# Sequence variants of a minibinder against a HicB-like antitoxin

The target is the HicB-like antitoxin of toxin-antitoxin system domain-containing protein.

Target sequence: MKFPVVLHKDEGSDYGVIVPDVPGCFSAGFSVSQALDNVQEALALHFEGLVADGEALPQAQEVDVHVANPDYADGVWAVVEFDVTPYLGKAVRFNATLPENLLQRIDERVKRDHRYASRSGFLASAALRELAVAH

Starting binder sequence: SGPFMELLMEKMKEARKLLGDRELEELYEISKKFARVLDVRFERLAAKLGSEEERRELYQEVLKMFMFGFEFSLKVMKKKYRERQ

Predicted complex (target, then binder):
């Protein structure tokens, strides 16, 4: 899932990071690269807490939704890829069929794109994107 | 509870003077998630340190994170409260 993030730096301070779609998720770092790396740990811990509390998981929106918000006016925008699959509950086996050529294209994508650990990982990511569009 | 949850409770006493009940509750719900994250992070990092001086220095770094997140959230809630008035 691709979360927009906004980085802030006051003079003489570290970089602070806000994740607008994940209220209460903040990070920091001495550099932009470190602050963005630290966002991964911040998101992981935040999502662990949401699961532990039985709360709904946040959905990512496009950066365009947030960029006009004056609360973020001083910041620099970036996009962070975060794998939410571990927080969706335990895996449940199910049976489905897909067109042979579509399944082949999925399997080829999984081989060359390390964001996807498996066919199941690809399908979960695709379903999350479609669910984020529909309300 | 950890030191950042305790700090949050102290900060909430002051925030009560600045917000209505609705914004205060929202501030707490957002901030408690963050404080729990910081308590876990502080515990994991501090367990690797041998001296009280190193633990104090770590605390000050994590405190900067807490203050950044809390003050941003408070600013947003104060704006919401003002606009709802």
């Amino acid at each position: 899932m691709k979360f927009p993030v906004v980085l802030h730096k006051d003079e003489g301070s570290d970089y602070g990071v806000i994740v607008p779609d994940v209220p209460g998720c903040f990070s920091a770092g001495f550099s932009v690269s470190q602050a963005l790396d630290n966002v991964q740990e911040a998101l992981a811990l935040h999502f662990e807490g949401l699961v532990a509390d039985g709360e709904a998981l946040p959905q990512a929106q496009e950066v365009d939704v947030h960029v006009a918000n004056p609360d973020y006016a001083d910041g620099v925008w970036a996009v962070v890829e975060f794998d939410v699959t571990p927080y969706l509950g335990k895996a449940v086996r199910f049976n489905a069929t897909l067109p042979e050529n579509l399944l082949q294209r999925i399997d080829e994508r999984v081989k060359r794109d390390h964001r996807y650990a498996s066919r199941s990982g690809f399908l979960a990511s695709a379903a999350l994107r479609e669910l984020a569009v529909a309300h | 509870s950890g030191p950042f949850m305790e700090l949050l409770m102290e900060k909430m006493k002051e925030a009560r003077k600045l917000l209505g009940d609705r914004e205060l509750e929202e501030l707490y719900e957002i901030s408690k998630k963050f404080a729990r994250v910081l308590d876990v992070r502080f515990e994991r990092l501090a367990a690797k340190l041998g001296s009280e001086e190193e633990r104090r220095e770590l605390y000050q770094e994590v405190l900067k994170m807490f203050m950044f997140g809390f003050e941003f959230s408070l600013k947003v809630m104060k704006k919401k409260y003002r606009e709802r008035q």

All structures and binding effects described here are predicted by computation, and none is measured.

Round 1. Two mutations in helix 3, G to L at position 69 and V to A at position 76, are together strongly disfavored by the calculation. In the parent, here the starting design, binder G69 only grazes target F26, while binder V76 rests against target D71. The variant cannot be placed reliably on the target. Leucine may crowd a spot where glycine leaves room, and alanine may be too short to reach D71, but the two effects cannot be separated. The parent is kept.

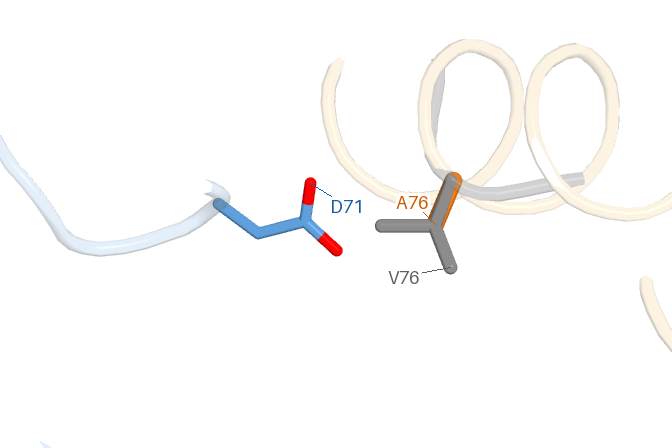
V to A at position 76 near target D71, with the variant laid onto the parent's pose and the old side chain in gray, the new one in orange and the target residue in blue. Only one of the repeated predictions is pictured each time, with dashes for its possible hydrogen bonds; some don't hold up in repeat predictions, and the text doesn't count them.

Round 2. With K to Y at position 33 and R to K at position 36, both in helix 2, predicted binding is much weaker. The parent's K33 lies against target H46 and L50 and forms a salt bridge with target E55, and its R36 pairs with target D53. No dependable binding mode emerges for the variant. Tyrosine removes a positive charge, and lysine has less reach than arginine, so either could disturb the pairing with these acidic residues. Neither mutation is retained.

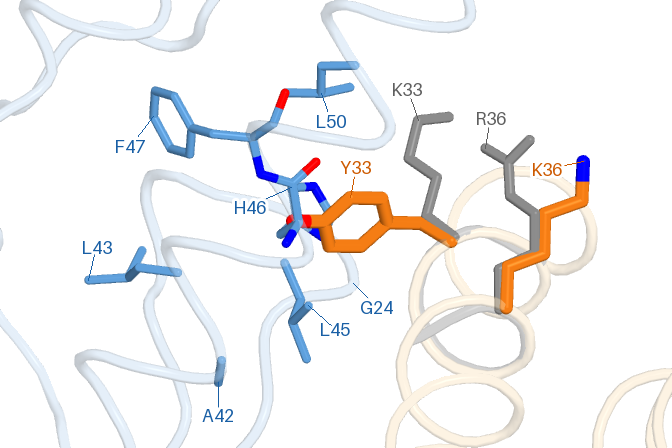
K to Y at position 33 and R to K at position 36, overlaid on the parent's pose, with target residues including L45, H46 and L50.

Round 3. The variant carrying R to E at position 41 and R to Y at position 44 is predicted to bind far more weakly. In helix 2 of the parent, R41 forms a salt bridge with target E41, and R44 just brushes target L45. Glutamate would set like charges opposite each other, a plausible source of harm. However, the variant's position on the target is uncertain, and the tyrosine may also contribute. The parent stands.

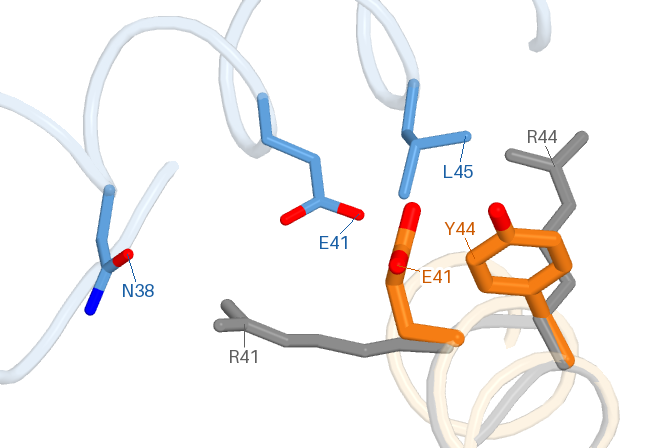
R to E at position 41 and R to Y at position 44, overlaid on the parent's pose, with target N38, E41 and L45.

Round 4. Combining F to S at position 68 with F to R at position 72 is predicted to be very harmful. Both phenylalanines project from binder helix 3: F68 covers target H8, G16, I18 and F26, and F72 meets target I18, F26, D71 and Y72. A small polar side chain and a charged one are probably poor substitutes for aromatic rings on this largely nonpolar surface, and the calculation finds no convincing complex. Both mutations are dropped.

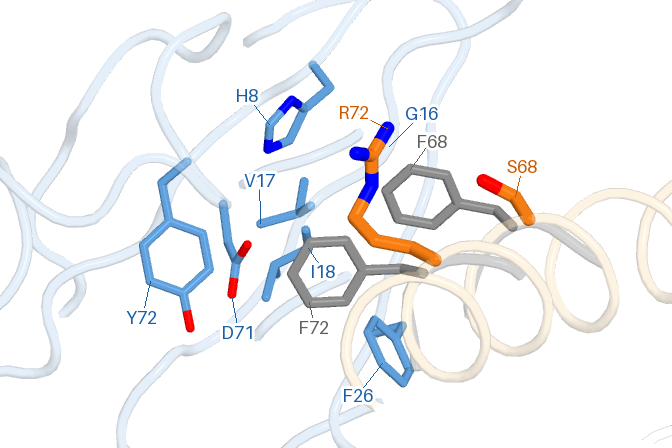
F to S at position 68 and F to R at position 72, overlaid on the parent's pose, with target residues including H8, I18, F26 and Y72.

Round 5. Predicted affinity is lower after I to L at position 30. The parent's I30, in helix 2, sits against P23 in a target loop, whereas the leucine variant has no well-defined placement. Because the two side chains share size and hydrophobicity, the result may reflect a preference for the branching of isoleucine. I30 stays.

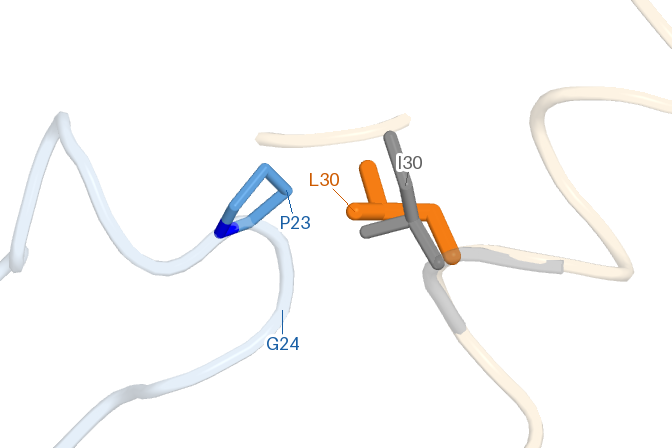
I to L at position 30, beside target P23 and G24.

Round 6. I to Y at position 30 is paired with V to F at position 40, and the calculation strongly disfavors the combination. In the parent, I30 contacts target P23, and V40, further along helix 2, makes marginal contact with target L45. Both replacements are bulky aromatics that may not fit between the helix and the target, although there is no trustworthy model of the complex to show which matters more. The parent is unchanged.

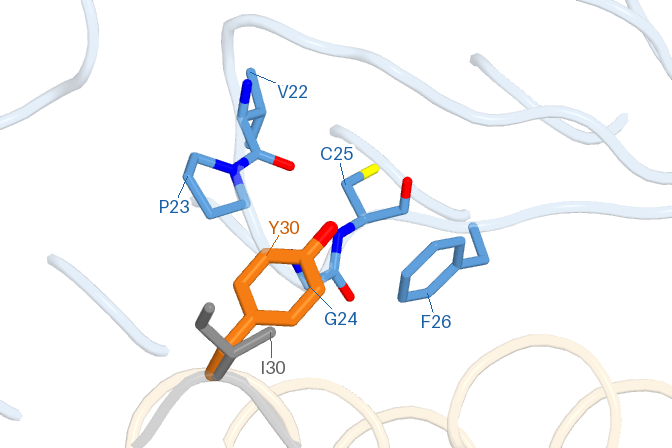
I to Y at position 30, overlaid on the parent's pose, with target residues V22 through F26.

Round 7. F to G at position 68 makes predicted binding much weaker. The mutation deletes the ring that lies across target strand residues H8, G16, I18 and F26, and the binder no longer settles into a clear orientation. Glycine may also destabilize helix 3, but lost nonpolar packing is an explanation that fits both this variant and the serine of round 4. F68 is retained.

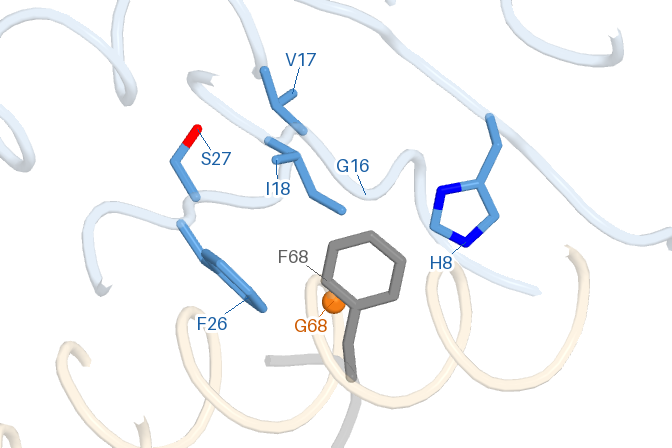
F to G at position 68, with target H8, G16, V17, I18, F26 and S27.

Round 8. The mutation S to R at position 1 is predicted to be very harmful. S1 lies in the loop at the binder's N terminus and has no stable contact with the target, yet the arginine variant cannot be positioned with confidence. The contacts do not explain this result. The mutation is discarded.

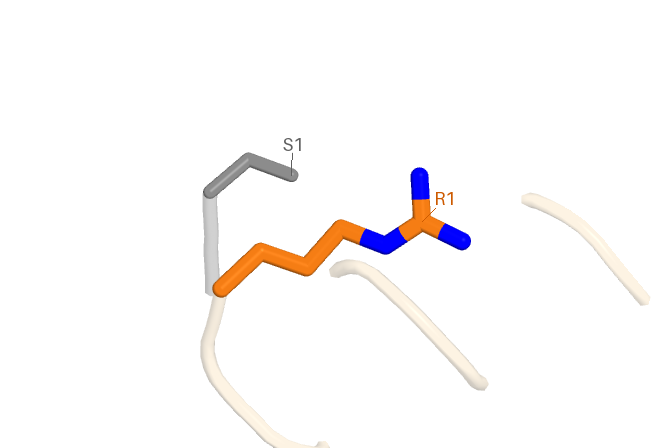
S to R at position 1, with no target residue near enough to be drawn.

Round 9. With F to A at position 72, the binder is predicted to bind far more weakly. The parent's F72 spans target I18 and F26 in the strands and target D71 and Y72 in a loop. A methyl group presumably cannot fill that space, and the variant's binding mode is unresolved. Taken with round 7, this indicates that each of the two phenylalanines matters in its own right. The parent is kept.

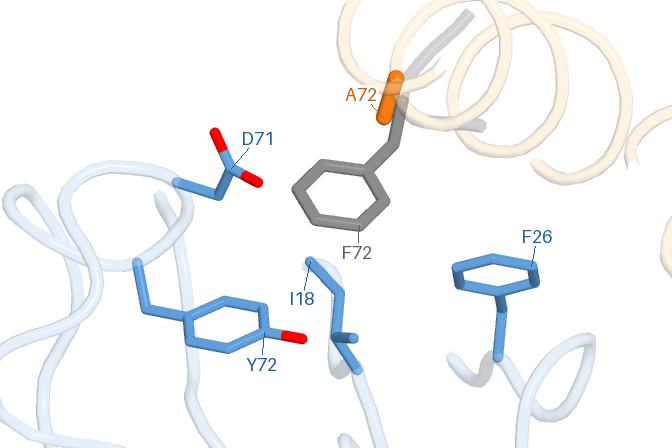
F to A at position 72, overlaid on the parent's pose, with target I18, F26, D71 and Y72.

Round 10. R to M at position 41 makes predicted binding much stronger. The binder gives up its salt bridge to target E41, and the methionine instead lies against both E41 and L45 of the target helix. A flexible, nonpolar side chain probably suits this site because it can cover the leucine, and that packing appears to be worth more than the ion pair. This also suggests that the missing salt bridge alone does not account for round 3. The M41 variant becomes the parent.

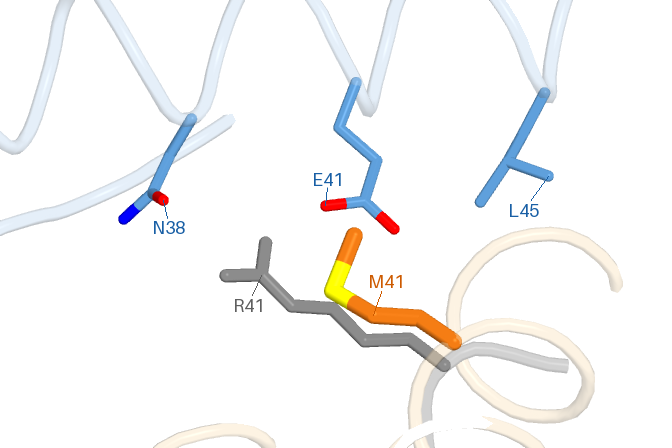
R to M at position 41, with target N38, E41 and L45.

Round 11. R to L at position 44 is strongly disfavored by the calculation. In the new parent, binder R44 forms a salt bridge with target E48. Leucine cannot supply that interaction, and no reliable arrangement is found for the variant. Exchanging arginine for a nonpolar residue thus does not carry over from position 41 to the next turn of the helix, where the charge seems to be useful. R44 stays.

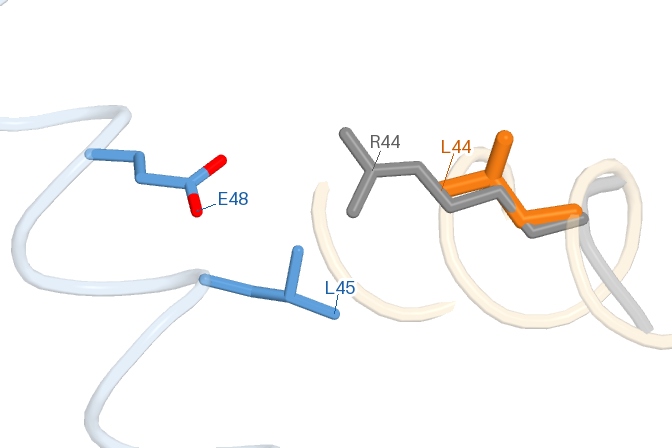
R to L at position 44, overlaid on the parent's pose, with target L45 and E48.

Round 12. After V to K at position 37, predicted affinity is far lower. Binder V37, in helix 2, nestles against target L45 and H46. Lysine would push a long, charged side chain into a space occupied by a compact hydrophobic one, which may be why the variant lacks a credible bound position. The parent is retained.

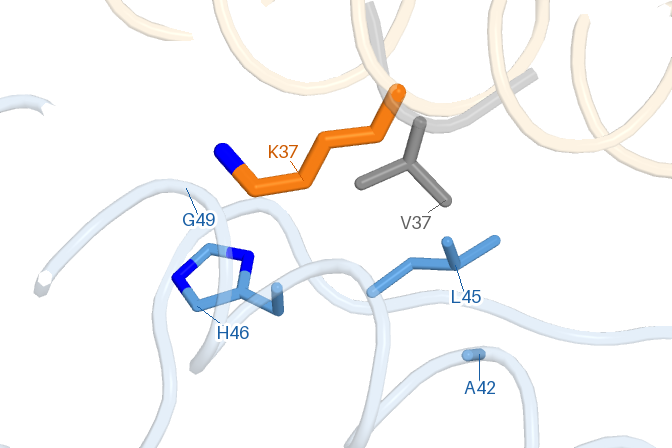
V to K at position 37, with target A42, L45, H46 and G49.

Round 13. F to D at position 68 and F to Y at position 72 are jointly predicted to be very harmful. The parent's F68 contacts target G16, V17, I18 and F26, and its F72 contacts target I18, F26, D71 and Y72; the variant's contacts are too uncertain to assign. Aspartate on a nonpolar patch is a likely liability, consistent with the other replacements of F68. The tyrosine is not tested alone, so its effect is unknown. Neither is carried forward.

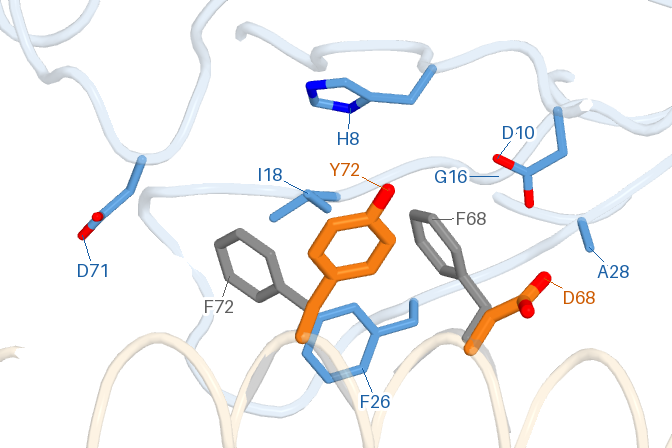
F to D at position 68 and F to Y at position 72, overlaid on the parent's pose, with target residues including H8, I18, F26 and D71.

Round 14. The variant with F to V at position 34 is predicted to bind much more weakly. Binder F34 reaches from helix 2 to target F26, and with valine the complex is poorly defined. The short, β-branched side chain may fail to reach F26 or may sit less comfortably in the helix. The parent stands.

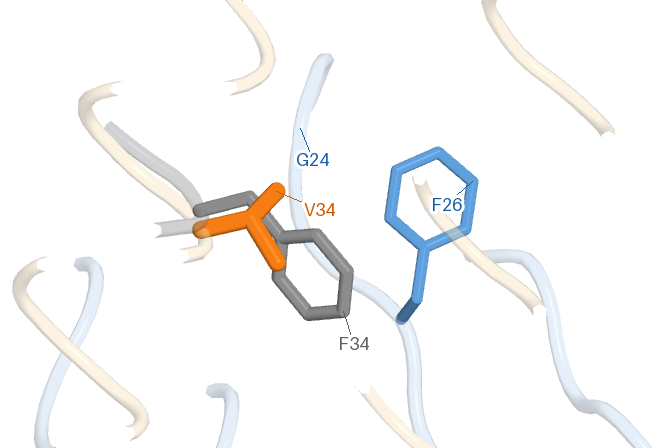
F to V at position 34, with target G24 and F26.

Round 15. F to N at position 34, together with S to T at position 73, is favored by the calculation. Binder N34 keeps the contact with target F26 and adds target G24, while position 73 in helix 3 only skims F26 before and after. Elsewhere, binder I30 gains contact with target F26, binder K64 with target D14, and binder F68 with target H8. Binder K33 loses its contact with target H46 and its salt bridge to target E55. These changes suggest a modest resettling of the interface. Position 34 evidently need not be aromatic here, and asparagine may fit beside G24 in a way valine does not, but neither mutation can be credited alone. Both enter the parent.

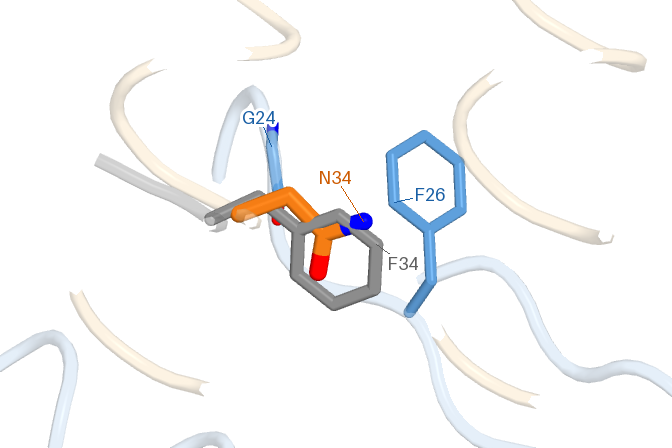
F to N at position 34, with target G24 and F26.

Round 16. With L to R at position 45, the binder is predicted to bind more tightly. The parent's L45, in helix 2, has no persistent contact with the target. Arginine forms a hydrogen bond to target N38 and a salt bridge with target E41. Its length and charge probably let it give E41 the ionic partner lost in round 10, while binder M41 keeps its packing. The mutation is retained.

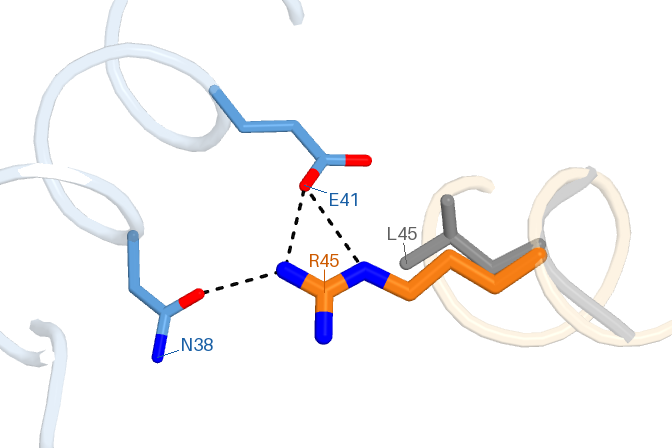
L to R at position 45, with target N38 and E41.

The best design of the series carries F to N at position 34, R to M at position 41, L to R at position 45 and S to T at position 73. Its predicted binding is much stronger than that of the starting design, and its interface is modelled with confidence.

Final binder sequence: SGPFMELLMEKMKEARKLLGDRELEELYEISKKNARVLDVMFERRAAKLGSEEERRELYQEVLKMFMFGFEFTLKVMKKKYRERQ

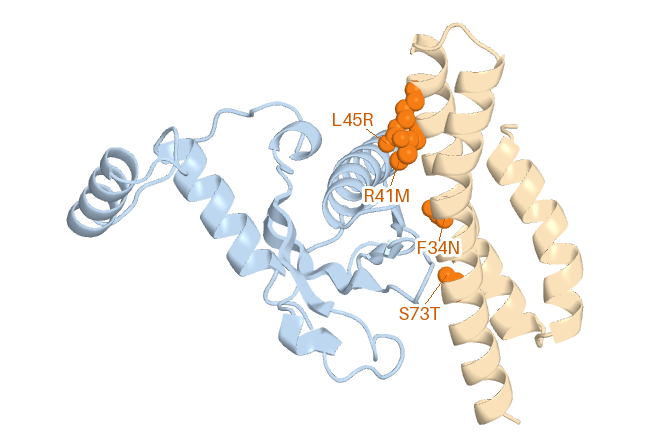
The whole final complex, with the target in pale blue, the binder in pale orange and the side chains that differ from the start as orange spheres.

Against this target, the predictions favor a binder with two regions of nonpolar packing. On helix 3, the aromatic rings of F68 and F72 cover the surface around target I18 and F26. On helix 2, compact V37 and flexible M41 lie against the target helix around L45. Near target G24 and F26, isoleucine is preferred at binder position 30, and asparagine at position 34 is favored in combination with T73.

Around this core, the favored design sets long, basic side chains opposite acidic ones: binder R36, R44, R45, K64 and K79 pair with target D53, E48, E41, D14 and D71, respectively. Of these, only R44 and R45 are supported by single mutations. The predictions argue against shrinking either phenylalanine, placing a charge at position 37 or 41, and using leucine at position 30 or 44 or valine at position 34. They also disfavor arginine at position 1, for no evident reason, and added bulk at positions 30, 40 and 69, although that evidence comes only from paired mutations.